A nanobody against the Fe-S cluster assembly protein HesB

The target is HesB from Microbacteriaceae, or possibly one domain of it: MLTISENAATIIKGLVNQIELENDAGLRIGTKPDDAKGLGLAIAPAPNEGDQVVERDGSRVFLDPAAAPELTDKELDALIDGDTFRFSLRTRS

The starting design is a nanobody (VHH): QVQLQESGGGLVQAGGSLRLSCAASEHTSGRKSLGWFRQAPGKEREFVAAILWIGDITYYADSVKGRFTISRDNAKRTQYLQMSSLKPEDTAVYYCAASRSGKLVTKPEEYDYWGQGTQVTVSS

In silico complex, binder last:
């Protein structure tokens, strides 16, 4: 099951707050409609039907059923650099 | 002074697809959040989609998620809205917008630059 780092959880909560969504909102990881090879990141007010839901420290991540199997050994992390950030997926040992 | 120009609008049958483009007149350094809005006759301008410059994190209105995709091409200073499975209800003038804010925002008053609009008409 995907895990969420402390930094990633903090950034997700900030993004949800920026667009004034409720606490059920989170970051959705899914395949792109026009690029099935790539994963896309989107803020969503709720999980889609069939999404796997992962939580940490009040943050929520929703996993597209097509993407979830590829993420079972991953951690969602964020690098915070000043007032910018970048999400990444890294393999857990 | 950034100016935005939409293109790619037109007439399409229900179920069809269109790709809207939005070109910027200048370097993108002052545009940190990009968005699309639309306005049908007699209605208020409504949010469609947004993308953060850094990280390509997107957000979609419920009415278009799963059907529309916002994206950008840094080399061409252009953002795109790919529209699929179009419905007559999607008929509107579509506007691209950009914000100097590094925030993911959905309110039109938080966008600093606007295009002139391009008409999309979806026939049944």
């Amino acid at each position: 099951m995907l895990t969420i780092s402390e930094n990633a959880a903090t950034i997700i909560k900030g993004l949800v707050n920026q667009i004034e969504l409720e606490n059920d909102a989170g970051l959705r990881i899914g395949t792109k409609p026009d690029d099935a090879k790539g994963l896309g990141l989107a803020i969503a007010p709720a999980p889609n039907e069939g999404d796997q839901v992962v939580e940490r420290d009040g943050s929520r991540v929703f996993l597209d059923p097509a993407a979830a199997p590829e993420l079972t050994d991953k951690e969602l992390d964020a690098l915070i650099d000043g007032d910018t950030f970048r999400f990444s997926l890294r393999t857990r040992s | 002074q950034v100016q935005l120009q939409e293109s790619g609008g037109g007439l399409v049958q229900a179920g069809g697809s269109l790709r809207l483009s939005c070109a910027a007149s200048e370097h993108t350094s002052g545009r940190k959040s990009l968005g699309w809005f639309r306005q049908a006759p007699g209605k208020e301008r409504e949010f469609v989609a947004a993308i953060l410059w850094i990280g390509d994190i997107t957000y979609y209105a419920d009415s278009v998620k799963g059907r529309f995709t916002i994206s950008r091409d840094n080399a061409k200073r252009t953002q795109y809205l790919q529209m699929s499975s179009l419905k007559p209800e999607d008929t509107a003038v579509y506007y691209c917008a950009a914000s100097r804010s590094g925030k993911l925002v959905t309110k039109p008053e938080e966008y600093d630059y606007w295009g002139q609009g391009t008409q999309v008409t979806v026939s049944s």

All structures and binding changes here come from a computational model's assessment of predicted interfaces, not from measurement. Residues are numbered sequentially along each chain, without an antibody numbering scheme.

The starting design lays its CDR2 alongside a target strand, where binder T58 forms backbone-to-backbone hydrogen bonds with target L41 and I43. On either side, binder I57 nestles among target L41, I43, F85 and F87, and binder Y59 covers target I19, L21 and I43. Binder L52 rests on target F85. CDR3 meets a target helix at Q18, which binder K103 lies against and binder L104 engages through a backbone hydrogen bond. Each candidate is made from the best design so far.

1. The first candidate combines I54→R and Y59→K, and ranks far lower than the starting design. Binder I54 only grazes target T84 and F85, whereas Y59 covers a hydrophobic patch. The candidate has no reliable pose. Placing a charged lysine on that patch is a plausible cost, but the arginine may also contribute.

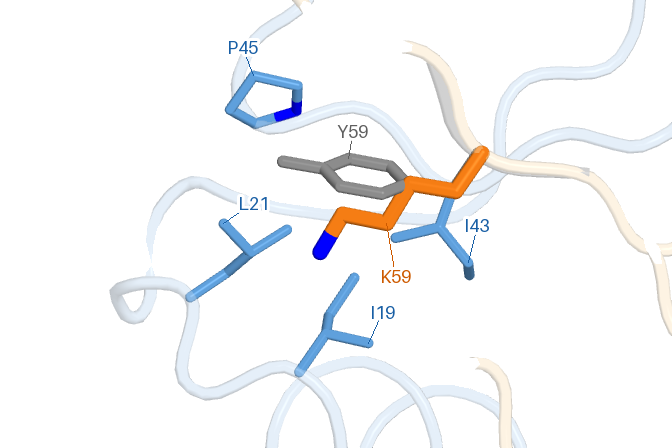
Binder Y59→K, laid onto the earlier pose beside target I19, L21, I43 and P45, with the old side chain gray, the new one orange and target residues blue. In every panel, a dashed line is a polar contact in that particular model; the text goes by what most predictions agree on, which may be fewer bonds.

2. Together, I57→Y, L104→T and K107→R are predicted to impair binding severely. The model cannot place this binder with confidence. Tyrosine may be too large and polar for the hollow that binder I57 occupies, although changes beside target Q18 and E20 accompany it.

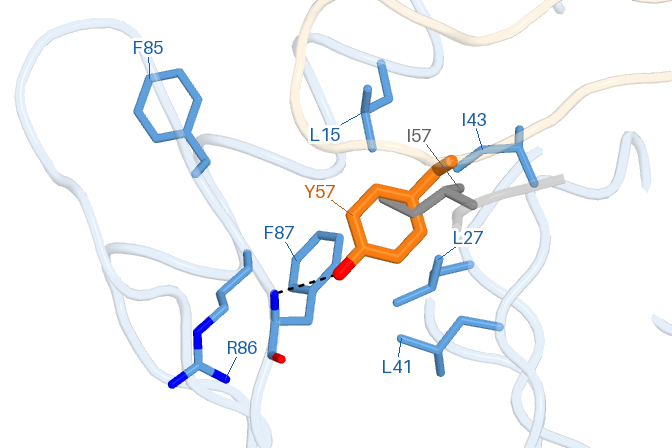
Binder I57→Y with target L15, L27, L41, I43, F85, R86 and F87.

3. The set I54→S, G102→Y and K107→R is predicted to improve binding, and all three mutations are carried forward. Binder S54 hydrogen-bonds to the backbone of target F85, which an isoleucine side chain cannot do. Binder Y102 lies against target D83 and T84, where glycine has no lasting contact, while R107 makes no steady contact. The new bond and ring packing are the likely benefits, though their shares cannot be separated.

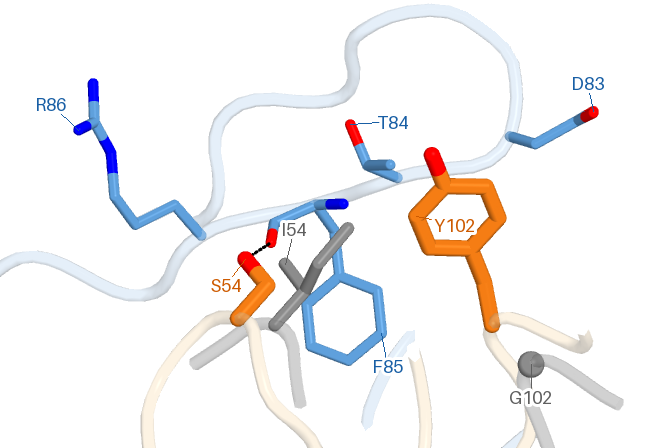
Binder I54→S and G102→Y with target D83, T84, F85 and R86.

4. With Y59→I and Y102→F, the candidate ranks far below the best design so far. Its pose is uncertain. Binder position 102 loses only a hydroxyl, but position 59 loses the ring spanning target I19, L21 and I43, which suggests that hydrophobicity alone may be insufficient there.

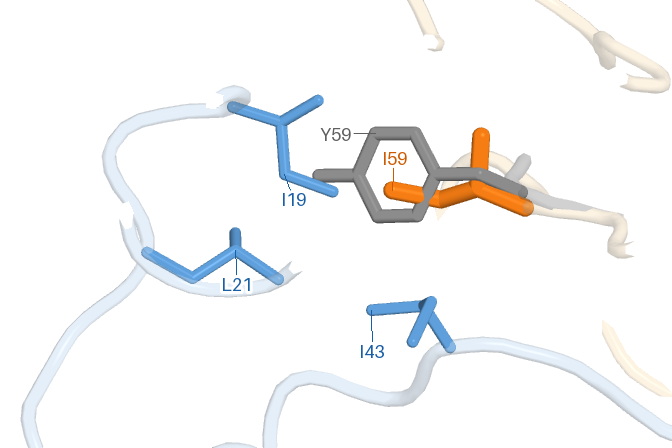
Binder Y59→I with target I19, L21 and I43.

5. G30→S, in CDR1, leaves predicted binding essentially unchanged. Neither residue keeps in contact with the target. A salt bridge appears elsewhere, between binder R107 and target E20, without lifting the rank, and the mutation is not kept.

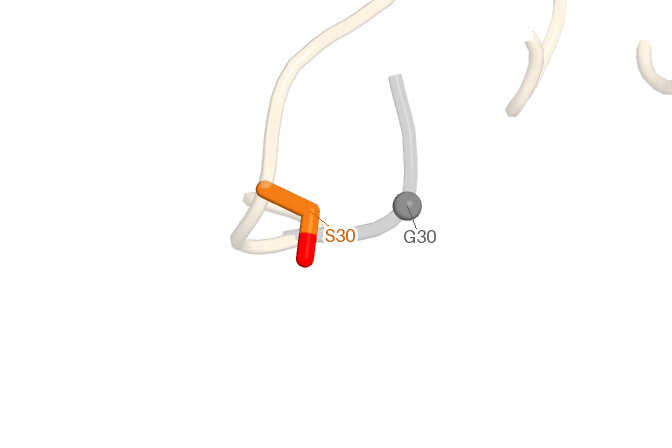
Binder G30→S, with the old binder laid onto the new pose and no target residue close enough to draw.

6. Combining D56→M, T58→W and K103→Q is predicted to diminish binding greatly. Beforehand, binder D56 brushes target L41, T58 pairs with the target strand, and K103 leans on target Q18. No dependable pose emerges afterward. A bulky tryptophan could disturb the close approach of the two backbones, but its effect is not isolated.

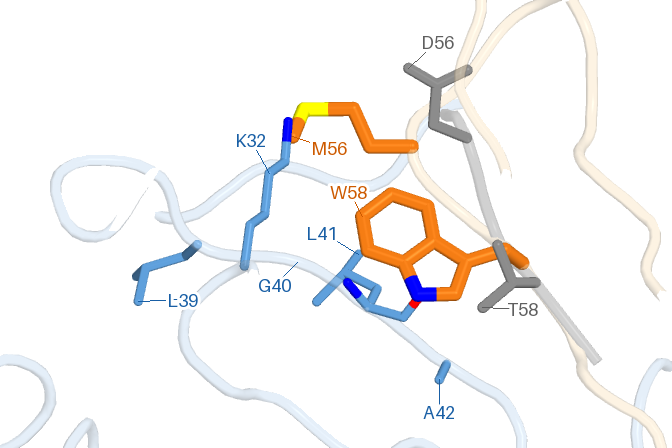
Binder T58→W and D56→M with target K32, L39, G40, L41 and A42.

7. L104→R alone is predicted to boost binding and is retained. The binder's leucine touches target I19 and bonds through its backbone to Q18. Arginine pairs with the Q18 backbone and lies along target E20, forming a salt bridge, so a long cationic side chain appears to suit this acidic loop. Elsewhere, binder R107 also bridges to E20, and S54 and I57 gain packing against target F85 and A42, respectively. Binder L52 loosens from target F85, and Y102 from target D83.

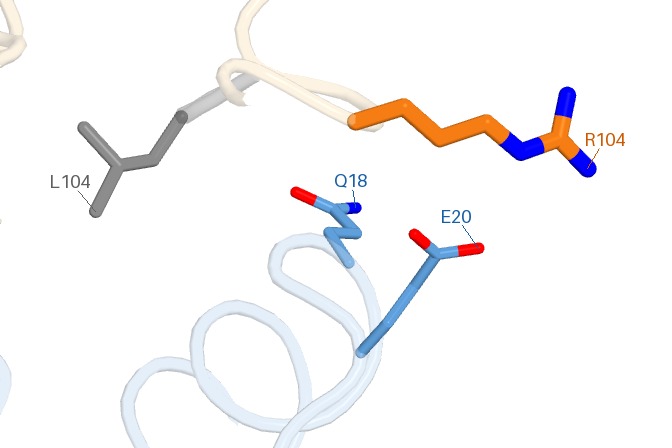
Binder L104→R with target Q18 and E20, the old binder laid onto the new pose.

8. The candidate bearing W53→V and V105→L ranks higher and becomes the best design so far. Binder V105 scarcely reaches target I19, whereas the longer leucine settles against it. Better hydrophobic contact with the helix is a reasonable explanation. Binder position 53 has no steady target contact in either form, though it could affect the shape of CDR2.

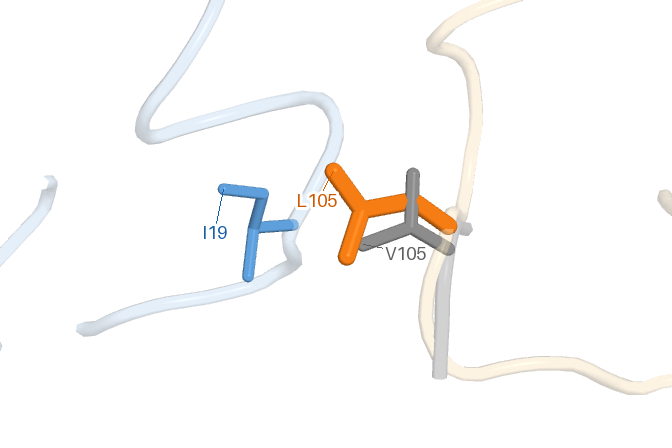
Binder V105→L with target I19.

9. L52→T, Y102→D and R104→K are jointly predicted to impair binding sharply. In the best design so far, binder Y102 rests on target L15 and F85, with L52 at the fringe of the same surface, and R104 lies by target Q18 and E20. The candidate cannot be placed reliably. Replacing a ring with a carboxylate beside nonpolar residues is one likely penalty.

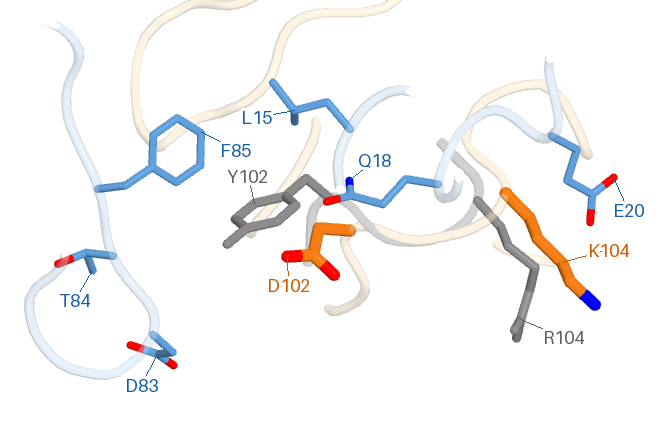
Binder Y102→D and R104→K with target L15, Q18, E20, D83, T84 and F85.

10. A candidate with L52→S, I57→L and Y59→V ranks far lower. No trustworthy pose is available to explain why. Valine would cover less of target I19, L21 and I43 than tyrosine does, and serine shortens a marginal contact. Leucine matches isoleucine in size but branches differently, so it may fit poorly between the target strands.

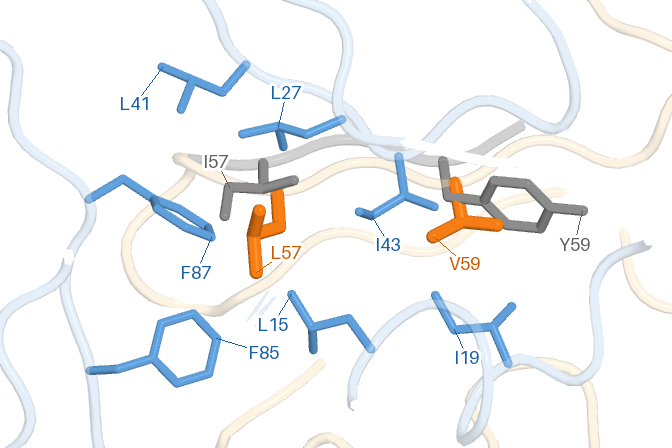
Binder I57→L and Y59→V with target L15, I19, L27, L41, I43, F85 and F87.

11. S101→A, in CDR3, is predicted to diminish binding. Neither serine nor alanine has a steady target contact, and binder L52 even gains packing against target L15. The contacts do not explain this result.

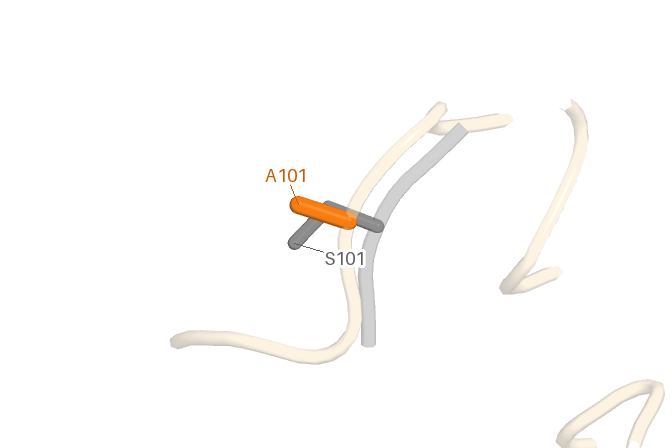
Binder S101→A, with no target residue close enough to draw.

12. Pairing S54→H with R107→M gives a candidate that ranks lower. Histidine rests on target T84 but lacks the serine's hydrogen bond and packing with target F85. Methionine, being uncharged, cannot keep the salt bridge to target E20 and finds no steady substitute. Either loss could account for the decline.

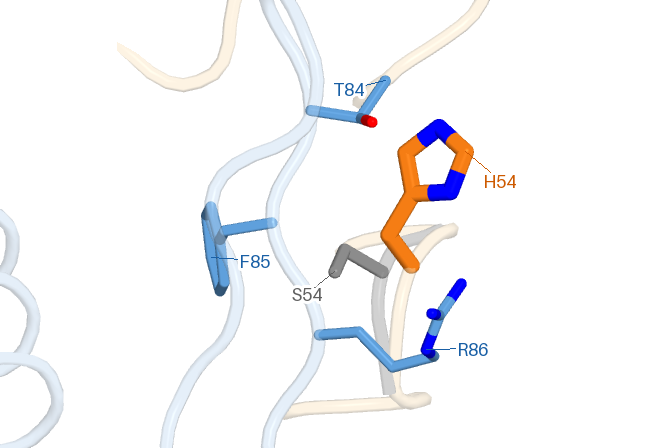
Binder S54→H with target T84, F85 and R86.

13. T58→V and L105→F are predicted to improve binding, and both are carried forward. Valine, similar in shape to threonine, preserves the backbone bonds to target L41 and I43 and adds contact with A42. Phenylalanine keeps the contact with target I19 and extends to I43. Binder T106 also settles on target I19, while Y102 loses its packing on target L15. Binder R104 no longer lies along target E20, and its backbone bonds to Q18 in a different way. Added nonpolar contact plausibly outweighs the losses, but neither mutation can be credited alone.

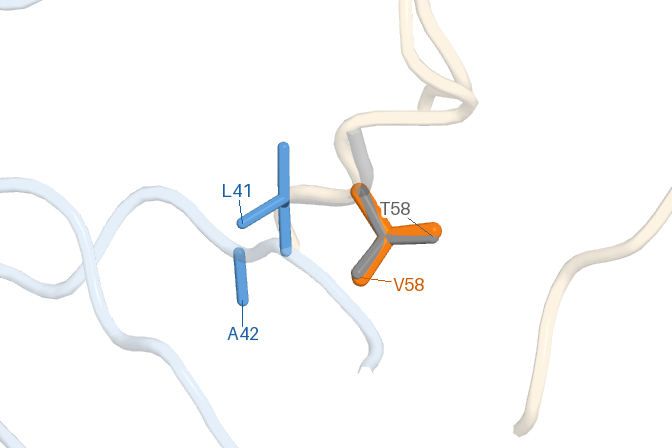
Binder T58→V with target L41 and A42.

14. On its own, S54→W is predicted to diminish binding greatly. Tryptophan spreads over target T84, F85 and R86, yet forfeits the hydrogen bond to the F85 backbone. Isoleucine and histidine also lack that bond, so the site seems to reward a small, well-placed hydroxyl more than a broad contact surface.

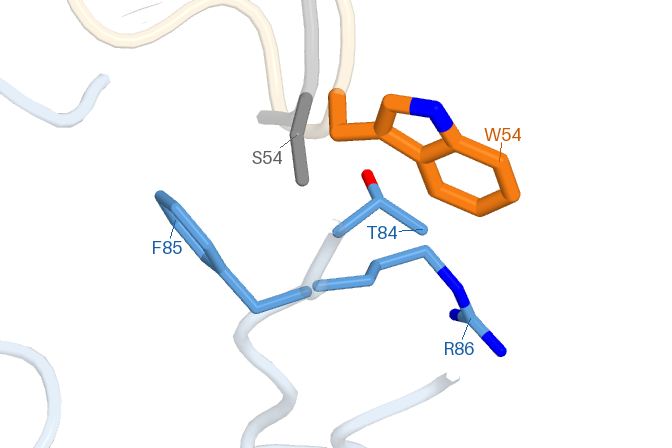
Binder S54→W with target T84, F85 and R86.

15. The adjacent mutations I57→L, V58→R and Y59→W send the candidate far lower in rank. They alter the binder segment that pairs with the target strand and grips the hydrophobic surface beside it. Without a credible pose, altered branching, added charge and a larger ring all remain possible causes.

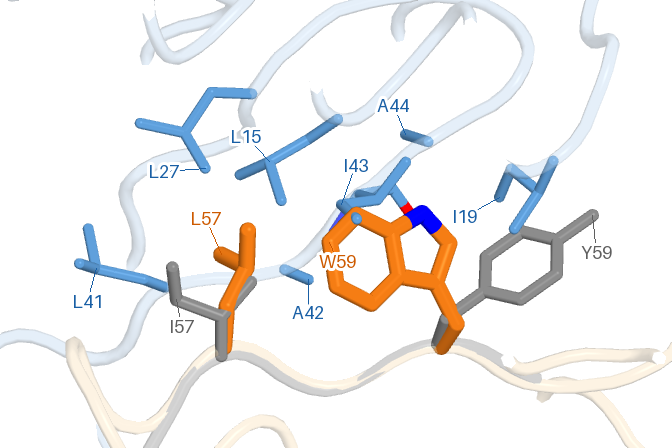
Binder I57→L and Y59→W, laid onto the earlier pose with target L15, I19, L27, L41, A42, I43 and A44.

16. I57→V with V58→F is predicted to impair binding strongly. Binder F58 retains the strand pairing and the contact with target A42, but the shorter V57 loses target L41 and F85. The hydrogen bonds from binder S54 to target F85 and from binder R104 to target Q18 also disappear. New contacts of binder L52 with target L15 and binder T69 with target P33 evidently do not compensate. An underfilled hollow is a plausible cause, though phenylalanine may also shift the fit.

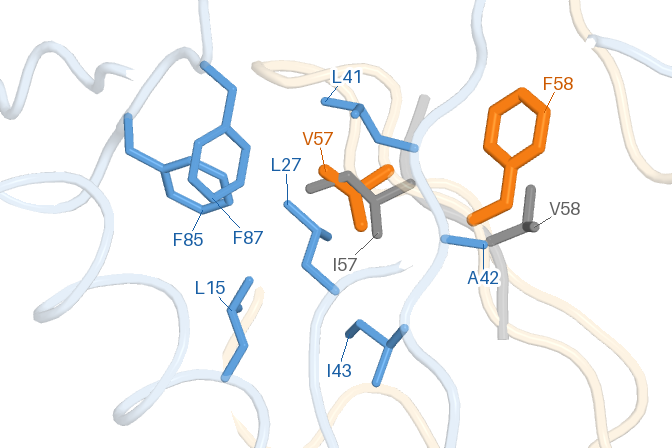
Binder I57→V and V58→F with target L15, L27, L41, A42, I43, F85 and F87.

17. With S54→D, I57→F and V58→I, the candidate ranks far lower. The model settles on no reliable arrangement. Aspartate puts a charge where serine bonds to the backbone of target F85, phenylalanine may crowd the space that binder I57 fills, and isoleucine adds bulk beside target A42.

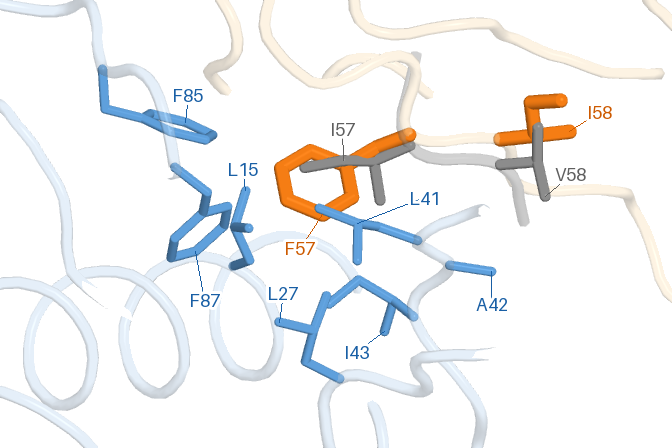
Binder I57→F and V58→I with target L15, L27, L41, A42, I43, F85 and F87.

The best design overall is candidate 13: QVQLQESGGGLVQAGGSLRLSCAASEHTSGRKSLGWFRQAPGKEREFVAAILVSGDIVYYADSVKGRFTISRDNAKRTQYLQMSSLKPEDTAVYYCAASRSYKRFTRPEEYDYWGQGTQVTVSS

It differs from the start by W53→V, I54→S, T58→V, G102→Y, L104→R, V105→F and K107→R. It ranks far higher than the starting design, and its interface is predicted with confidence.

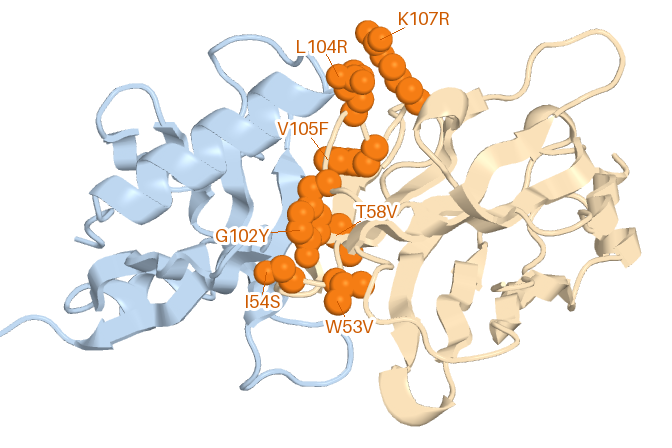
The whole final complex, with the target pale blue, the binder pale orange and side chains that differ from the start as orange spheres.

The predictions favor a binder whose CDR2 pairs backbone to backbone with target L41 and I43. A compact valine or threonine suits binder position 58. It is flanked by I57, which fills the hydrophobic hollow by target F85 and F87, and by Y59, which covers target I19, L21 and I43. Every candidate replacing either flanking residue ranks far lower, although each carries other mutations too. At binder position 54, the preference is for a small serine that bonds to the target backbone.

Around this core, the favored design sets the rings of binder Y102 against target T84 and F85 and of binder F105 against target I19 and I43. Arginine is favored over leucine at binder position 104, beside target Q18 and E20, and salt bridges join binder R107 to target E20 and binder K32 to target D83. The predictions argue against bulk at binder position 54 and, less certainly because the mutations come in groups, against large side chains at 58, reshaping 57 or 59, and placing charges on the target's nonpolar surface.